# Mutations in a minibinder designed against a Cryptosporangium protein

The target was the CATRA-Associated Small Protein domain-containing protein from Cryptosporangium.

Target sequence: MPGSESVSTLPAHLVDEFRHVLADLSGRWLLPSADWEAVESWVGRGEDALRTGDRDEFTQVVRELAFYGSGRAVDASRGSREGPPPRLRERTRRIIHTLRPPAHDEPR

Starting binder sequence: SDEAAFIAEQIIRAVRFNLTEIEQGGPKLSRESRANLRKQRARLVENGLDETVRAFDFIVEEIAKAEAAQ

Modelled complex:
């Protein structure tokens, strides 16, 4: 009974962090173009994990994205850095809107 | 600098997220995540962010405690 995989709802703090990281990447991150391609791939994996309720995959996505904002782009200072591509910016805004708590009206 | 302050903010937020997630029953840090923590710490050091390194180390120690409590 405890530990059944039938529970597919992701914890609110994970979803909240995903929304926060997406907002940060849209408004504050400057990365090389190749890193934006990787970021977009991770964002897509995050959307997939949300749909399937895969907590371990979703946690990995959030951890990897946070690293891009804080550490994975260690060599970013050697190449030109830019904001997110417009399509990724639009995609993240749609994801953030979809994940807003008022859609279910169960705040804490 | 503004870049150094931004780096510190992003790194501290990332490690605090890991602590919170593990405290709420999430998976322990993987080997890859631990390697990323070392890179983040190195970045704080190379930017001369000594007070932030101390805060980072404190949070990493709290993560180890939270992992042990699982």

All structures and changes in binding described here were predicted by computation, and none was measured.

## Q24K

The starting design served as the first reference, the best design so far against which a variant was judged. Q24, in its first helix, lay against target H13 and formed a hydrogen bond with it. With lysine in its place, the variant ranked about the same, and the reference was retained.

Lysine still touched H13 but made no hydrogen bond. Binder E21 exchanged its own packing against H13 for a hydrogen bond and lost its salt bridge to target R63. The glutamine's bond therefore appeared dispensable, perhaps because a neighbour could take it over.

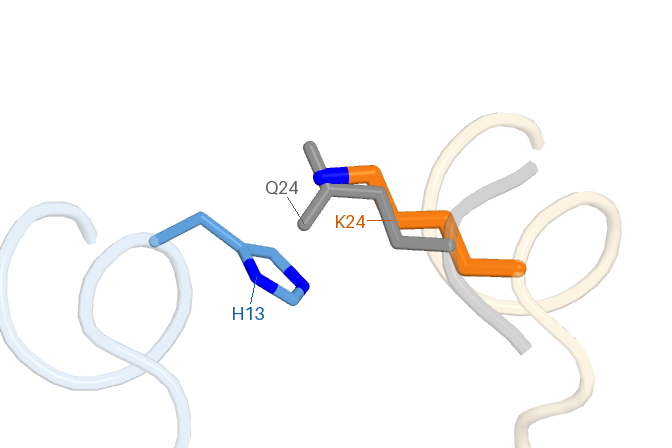
Binder mutation Q24K beside target H13, with the old side chain in gray, the new one in orange and target residues in blue. Only one of the repeated predictions is pictured each time, with dashes for its possible hydrogen bonds; the discussion ignores those that don't recur across predictions.

## I11L

Binder I11, also in the first helix, rested against target S70. Its replacement by leucine ranked far worse and was dropped.

The variant could not be placed on the target with confidence, leaving no contacts to interpret. Leucine is as large and as hydrophobic as isoleucine but branches one carbon farther from the backbone. Shape may therefore have mattered, either against S70 or within the binder's own core.

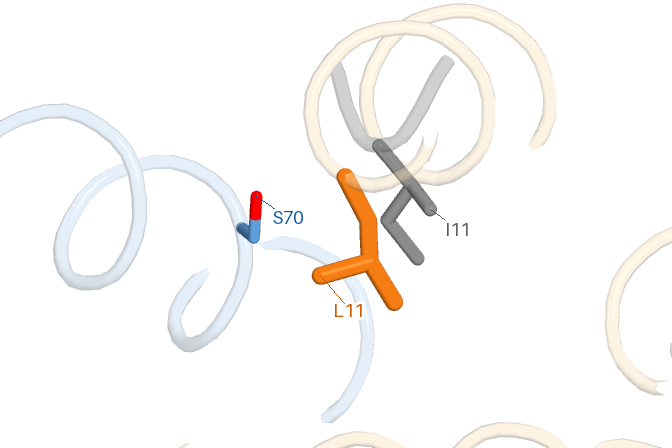
Binder mutation I11L beside target S70.

## P27Q

P27, in the loop following the binder's first helix, made a backbone hydrogen bond to target R63. The glutamine variant was predicted to bind better and became the reference.

Q27 preserved the bond to R63, while also lying against target D56 and hydrogen bonding to its backbone. Binder E21 gained hydrogen bonds to target H13 and T59 but gave up its packing against H13 and its salt bridge to R63, and binder Q10 lost touch with target G69. The benefit probably came from the new attachment to D56: proline's ring cannot donate a hydrogen bond, whereas glutamine carries an amide on a flexible arm.

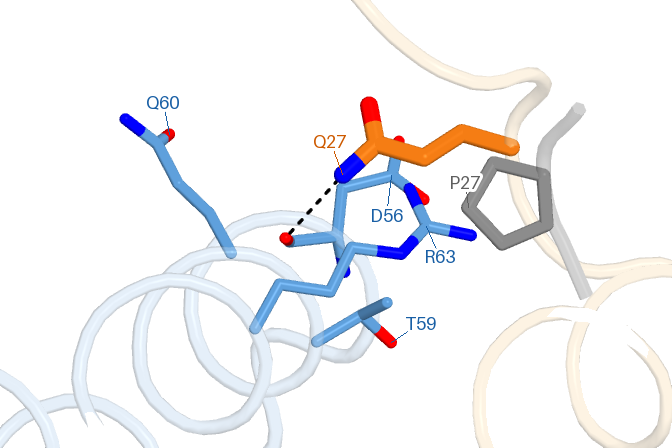
Binder mutation P27Q with target D56, T59, Q60 and R63.

## Q40R

In the binder's second helix, Q40 touched target F67 and hydrogen bonded to target S70. Arginine at this position ranked far worse than the P27Q reference and was not kept.

R40 maintained both interactions, so the local contacts did not explain the result. The losses were elsewhere, in hydrogen bonds from binder Q10 to target W29, binder E21 to target T59, and the backbone bond between binder Q24 and target R55. Accommodating the longer, charged side chain may have shifted the binder across the whole site.

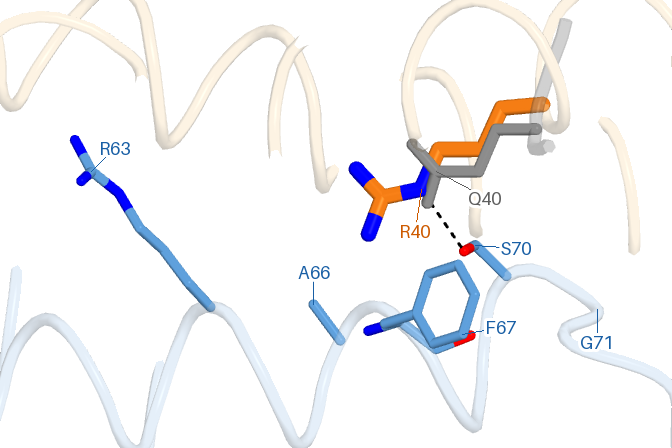
Binder mutation Q40R with target R63, A66, F67, S70 and G71.

## F17L

F17, in the binder's first helix, sat against target L14, E17, V62 and R63. When it was changed to leucine, the design was predicted to bind far worse, and phenylalanine stayed.

No reliable bound arrangement emerged. Leucine retained the hydrophobic character but not the flat ring, which suggested that hydrophobicity alone was not enough at this position.

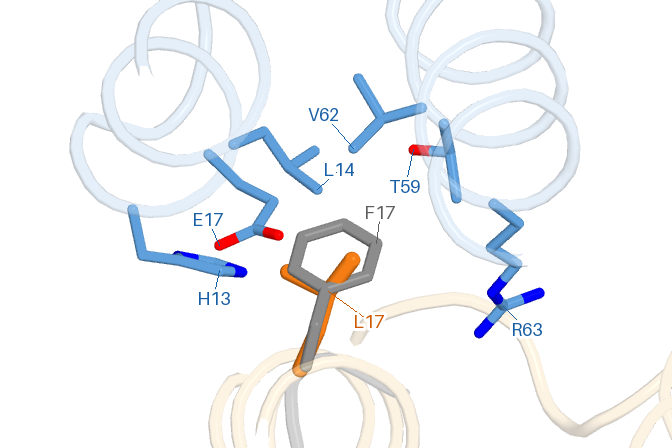
Binder mutation F17L with target H13, L14, E17, T59, V62 and R63.

## N36M

Binder N36, in the second helix, lay against the ring of target F67. The methionine variant ranked worse and was set aside.

Methionine touched the same ring and found no additional partner. Although its sulfur-containing chain often suits aromatic neighbours, here it may have added length and flexibility without improving the fit. The contacts themselves offered no clear cause.

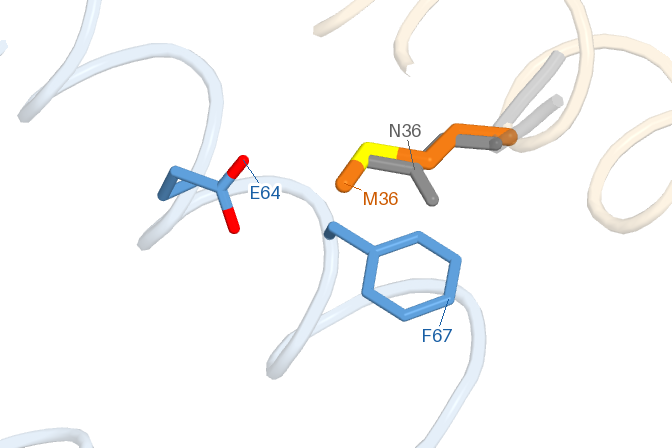
Binder mutation N36M with target E64 and F67.

## K39L

One turn farther along, binder K39 also leaned on target F67. Substituting leucine left the ranking essentially unchanged, so lysine was retained.

Leucine kept the contact, consistent with F67 needing only a hydrocarbon surface, which either side chain could supply. Binder E32 came close to target E64, an unfavourable pairing of negative charges that might have offset any small gain.

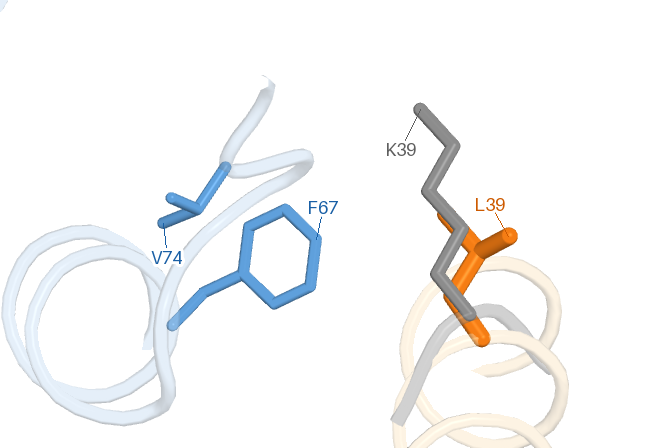
Binder mutation K39L with target F67 and V74.

## R13N

R13, in the binder's first helix, lay along target E17 and H20, forming a salt bridge with the former and a hydrogen bond with the latter. With asparagine there, the variant ranked far worse and was discarded.

Its position on the target was too uncertain to assign contacts. Asparagine can form hydrogen bonds, but it is neutral and much shorter than arginine, so it probably could replace neither the salt bridge nor the extended packing.

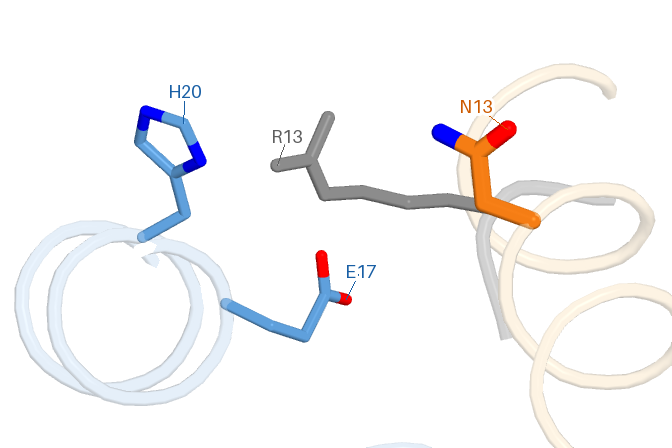
Binder mutation R13N with target E17 and H20.

## R13D

The same binder arginine, with its links to target E17 and H20, was next changed to aspartate. This variant was also predicted to bind far worse, and R13 remained.

Again no dependable complex was obtained. Aspartate would bring a negative charge near target E17, but the neutral asparagine had also ranked far worse, so repulsion was not needed to explain the result. The likelier common cause was the loss of arginine's reach and positive charge.

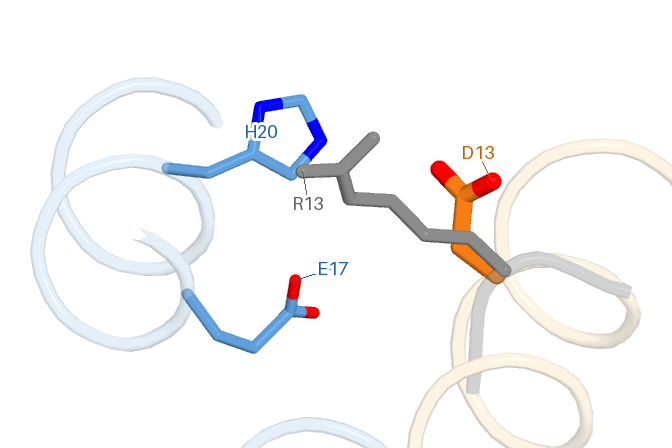
Binder mutation R13D with target E17 and H20.

## E9A

Binder E9, in the first helix, formed a salt bridge with target R28. Shortening it to alanine gave a variant that ranked better, making P27Q+E9A the reference.

Alanine had no persistent contact with the target. Instead, binder D2 paired with R28, binder F6 settled against target D24, and binder Q10 gained a hydrogen bond to the backbone of target G69 while losing one to D24. Binder R43 lost contact with target V74. Removing the glutamate may have freed R28 for another partner and let the helix seat more comfortably. Alanine's strong preference for helices could also have contributed.

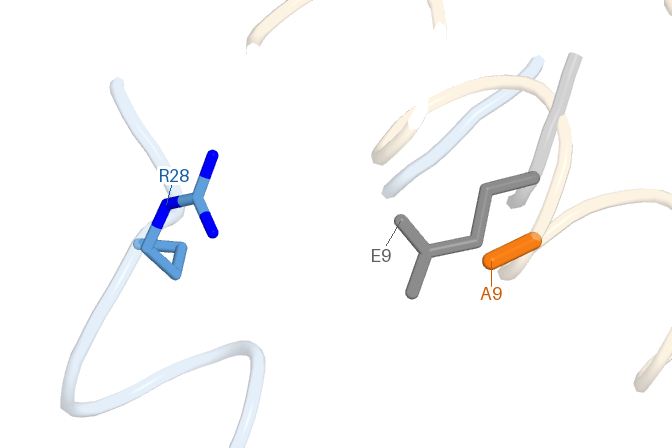
Binder mutation E9A beside target R28.

## Q40R in the P27Q+E9A background

In this reference, binder Q40 was hydrogen bonded to target S70. Arginine was introduced again, ranked far worse again, and was rejected.

The bond to S70 survived, but the first helix lost the salt bridge between binder D2 and target R28, along with the packing of binder F6 against target D24 and binder I11 against S70. In both backgrounds, then, arginine kept its local bond while other contacts disappeared, supporting the inference that it disturbed the binder's overall seating.

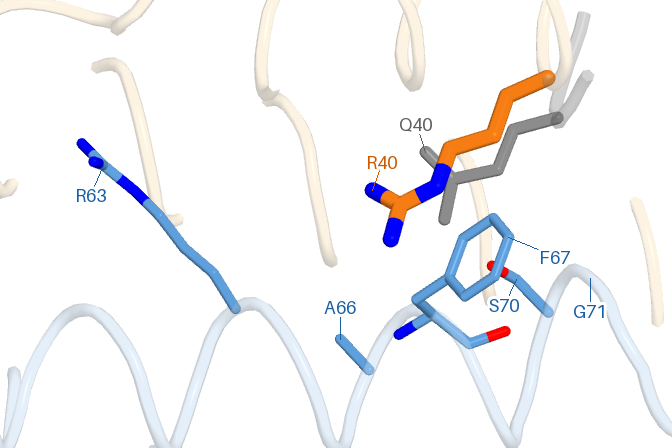
Binder mutation Q40R with target R63, A66, F67, S70 and G71.

## R43W

R43, in the binder's second helix, touched target S70 and hydrogen bonded to its backbone. The tryptophan variant was predicted to bind worse and was not carried forward.

The indole ring lay against target V74, but the interactions with S70 were gone, and binder K39 no longer touched target F67. A new hydrophobic contact apparently did not compensate for these losses, possibly because the rigid ring was too bulky for this edge of the site.

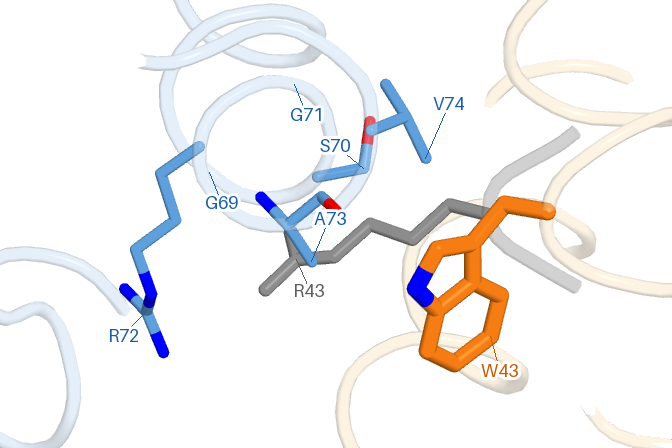
Binder mutation R43W with the target stretch from G69 to V74.

## F17T

Binder F17 now contacted target H13, L14, E17, T59 and V62. Exchanging it for threonine produced a design that ranked better, and P27Q+E9A+F17T became the reference.

Threonine touched only target H13 and E17, while binder Q24 gained a hydrogen bond to target R55. The large ring was thus not essential. A small, partly polar residue may have suited these polar neighbours and allowed the end of the helix to settle closer. Leucine might have been too large for that arrangement yet the wrong shape to mimic phenylalanine. It had been tested before E9A was introduced, however, so the two substitutions were not strictly comparable.

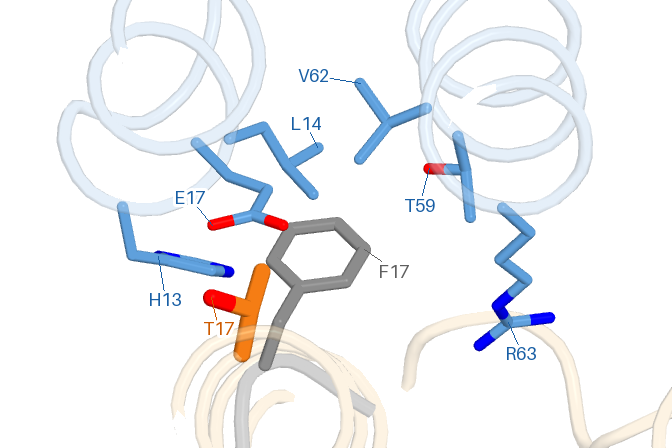
Binder mutation F17T with target H13, L14, E17, T59, V62 and R63.

## D2E

Near the start of the binder's first helix, D2 formed a salt bridge with target R28. Lengthening it to glutamate made no appreciable difference to the ranking, and aspartate was kept.

E2 only grazed R28. This exposed salt bridge probably contributed little by itself, or the retained negative charge was sufficient without a close pairing.

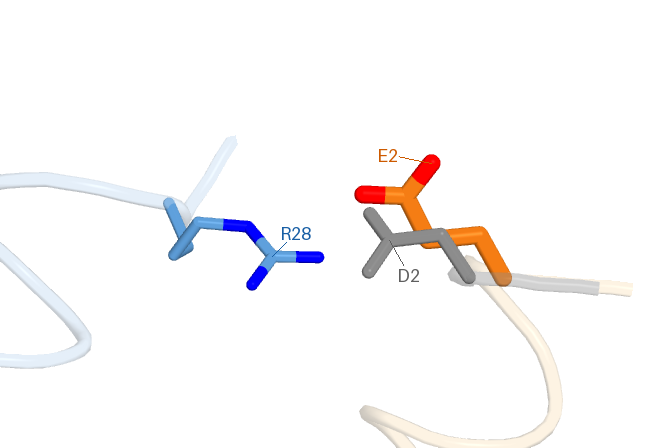
Binder mutation D2E beside target R28.

## F6Q

Binder F6, in the first helix, nestled against target D24, R28 and W29. The glutamine variant ranked worse, leaving the reference unchanged.

Glutamine hydrogen bonded to R28 but did not reproduce the ring's packing. The salt bridge from binder D2 to R28 and the hydrogen bond from binder Q10 to W29 also disappeared. A broad aromatic surface seemed to suit the flat arginine and tryptophan groups better than an amide did, and may have held neighbouring contacts in place.

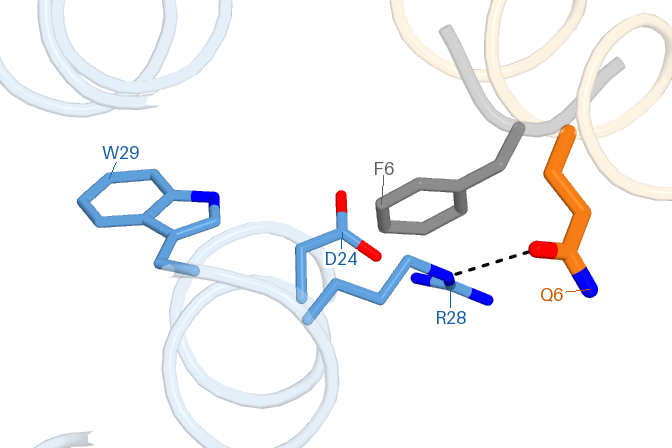
Binder mutation F6Q with target D24, R28 and W29.

## R43E

Binder R43, hydrogen bonded to the backbone of target S70, was changed to glutamate. Despite the reversal of charge, the variant ranked about level with the reference, which was retained.

Glutamate lay against target S70 and G71 and hydrogen bonded to the backbone of G71. Together with the tryptophan result, this suggested that a flexible polar side chain able to reach the target backbone mattered more than the sign of its charge.

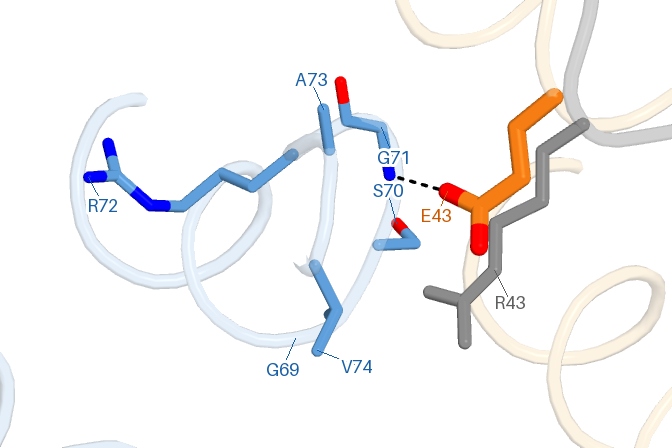
Binder mutation R43E with the target stretch from G69 to V74.

## Q27Y

Q27, in the binder's loop, touched target D56, hydrogen bonded to that residue's backbone, and kept its own backbone bond to target R63. With tyrosine there, the design was predicted to bind far worse, and glutamine stayed.

The variant yielded no trustworthy placement on the target. Tyrosine's hydroxyl sits at the far end of a rigid ring and probably could not reproduce the glutamine's bond. Since proline had been tolerated without that bond, the ring's bulk was likely also a problem.

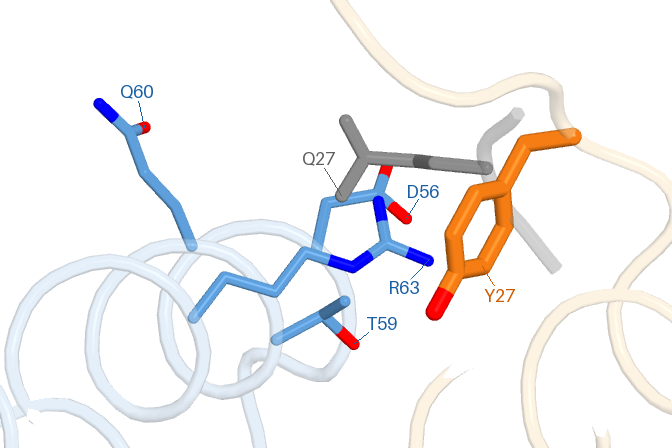
Binder mutation Q27Y, laid onto the earlier design's pose, with target D56, T59, Q60 and R63.

## P27Q+E9A+F17T

The best design overall carried P27Q+E9A+F17T. It ranked far better than the starting design, and its interface was predicted with confidence.

Final binder sequence: SDEAAFIAAQIIRAVRTNLTEIEQGGQKLSRESRANLRKQRARLVENGLDETVRAFDFIVEEIAKAEAAQ

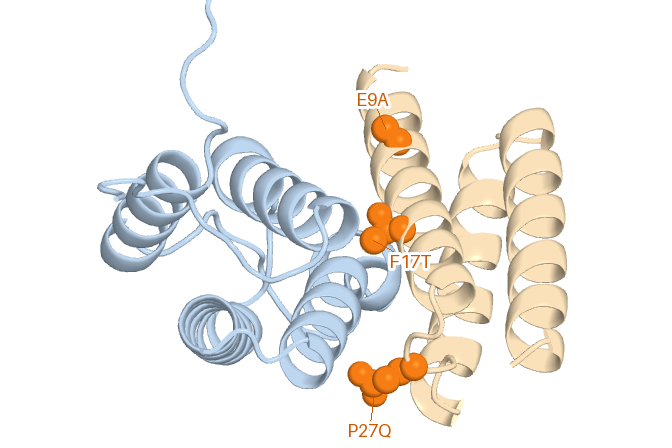
The whole final complex, with the target in pale blue, the binder in pale orange and side chains that differ from the start as orange spheres.

## What the target wanted from a binder

Along the binder's first helix, the predictions favoured an aromatic ring at position 6 against target D24, R28 and W29, and isoleucine at 11 against target S70. They also favoured a long, positive side chain at 13, where arginine finally lay along target H20 and formed salt bridges with target E17 and D24. Small residues were preferred at 9 and 17, namely alanine and threonine, even though they made fewer direct contacts. Binder Q10, N18 and E21 supplied polar links to target W29, R63, H13 and R55, but were never mutated themselves.

In the binder's loop, the predictions favoured glutamine at 27, reaching the backbone of target D56. In the second helix, they favoured modestly sized amides at 36 and 40, against target F67 and S70 respectively, and a flexible polar residue of either charge at 43. Binder positions 2, 24 and 39 each tolerated the one alternative tried.

The changes to avoid, according to the predictions, were short side chains at binder position 13, leucine at 11 or 17, loss of the ring at 6, and added bulk at 27, 36, 40 or 43.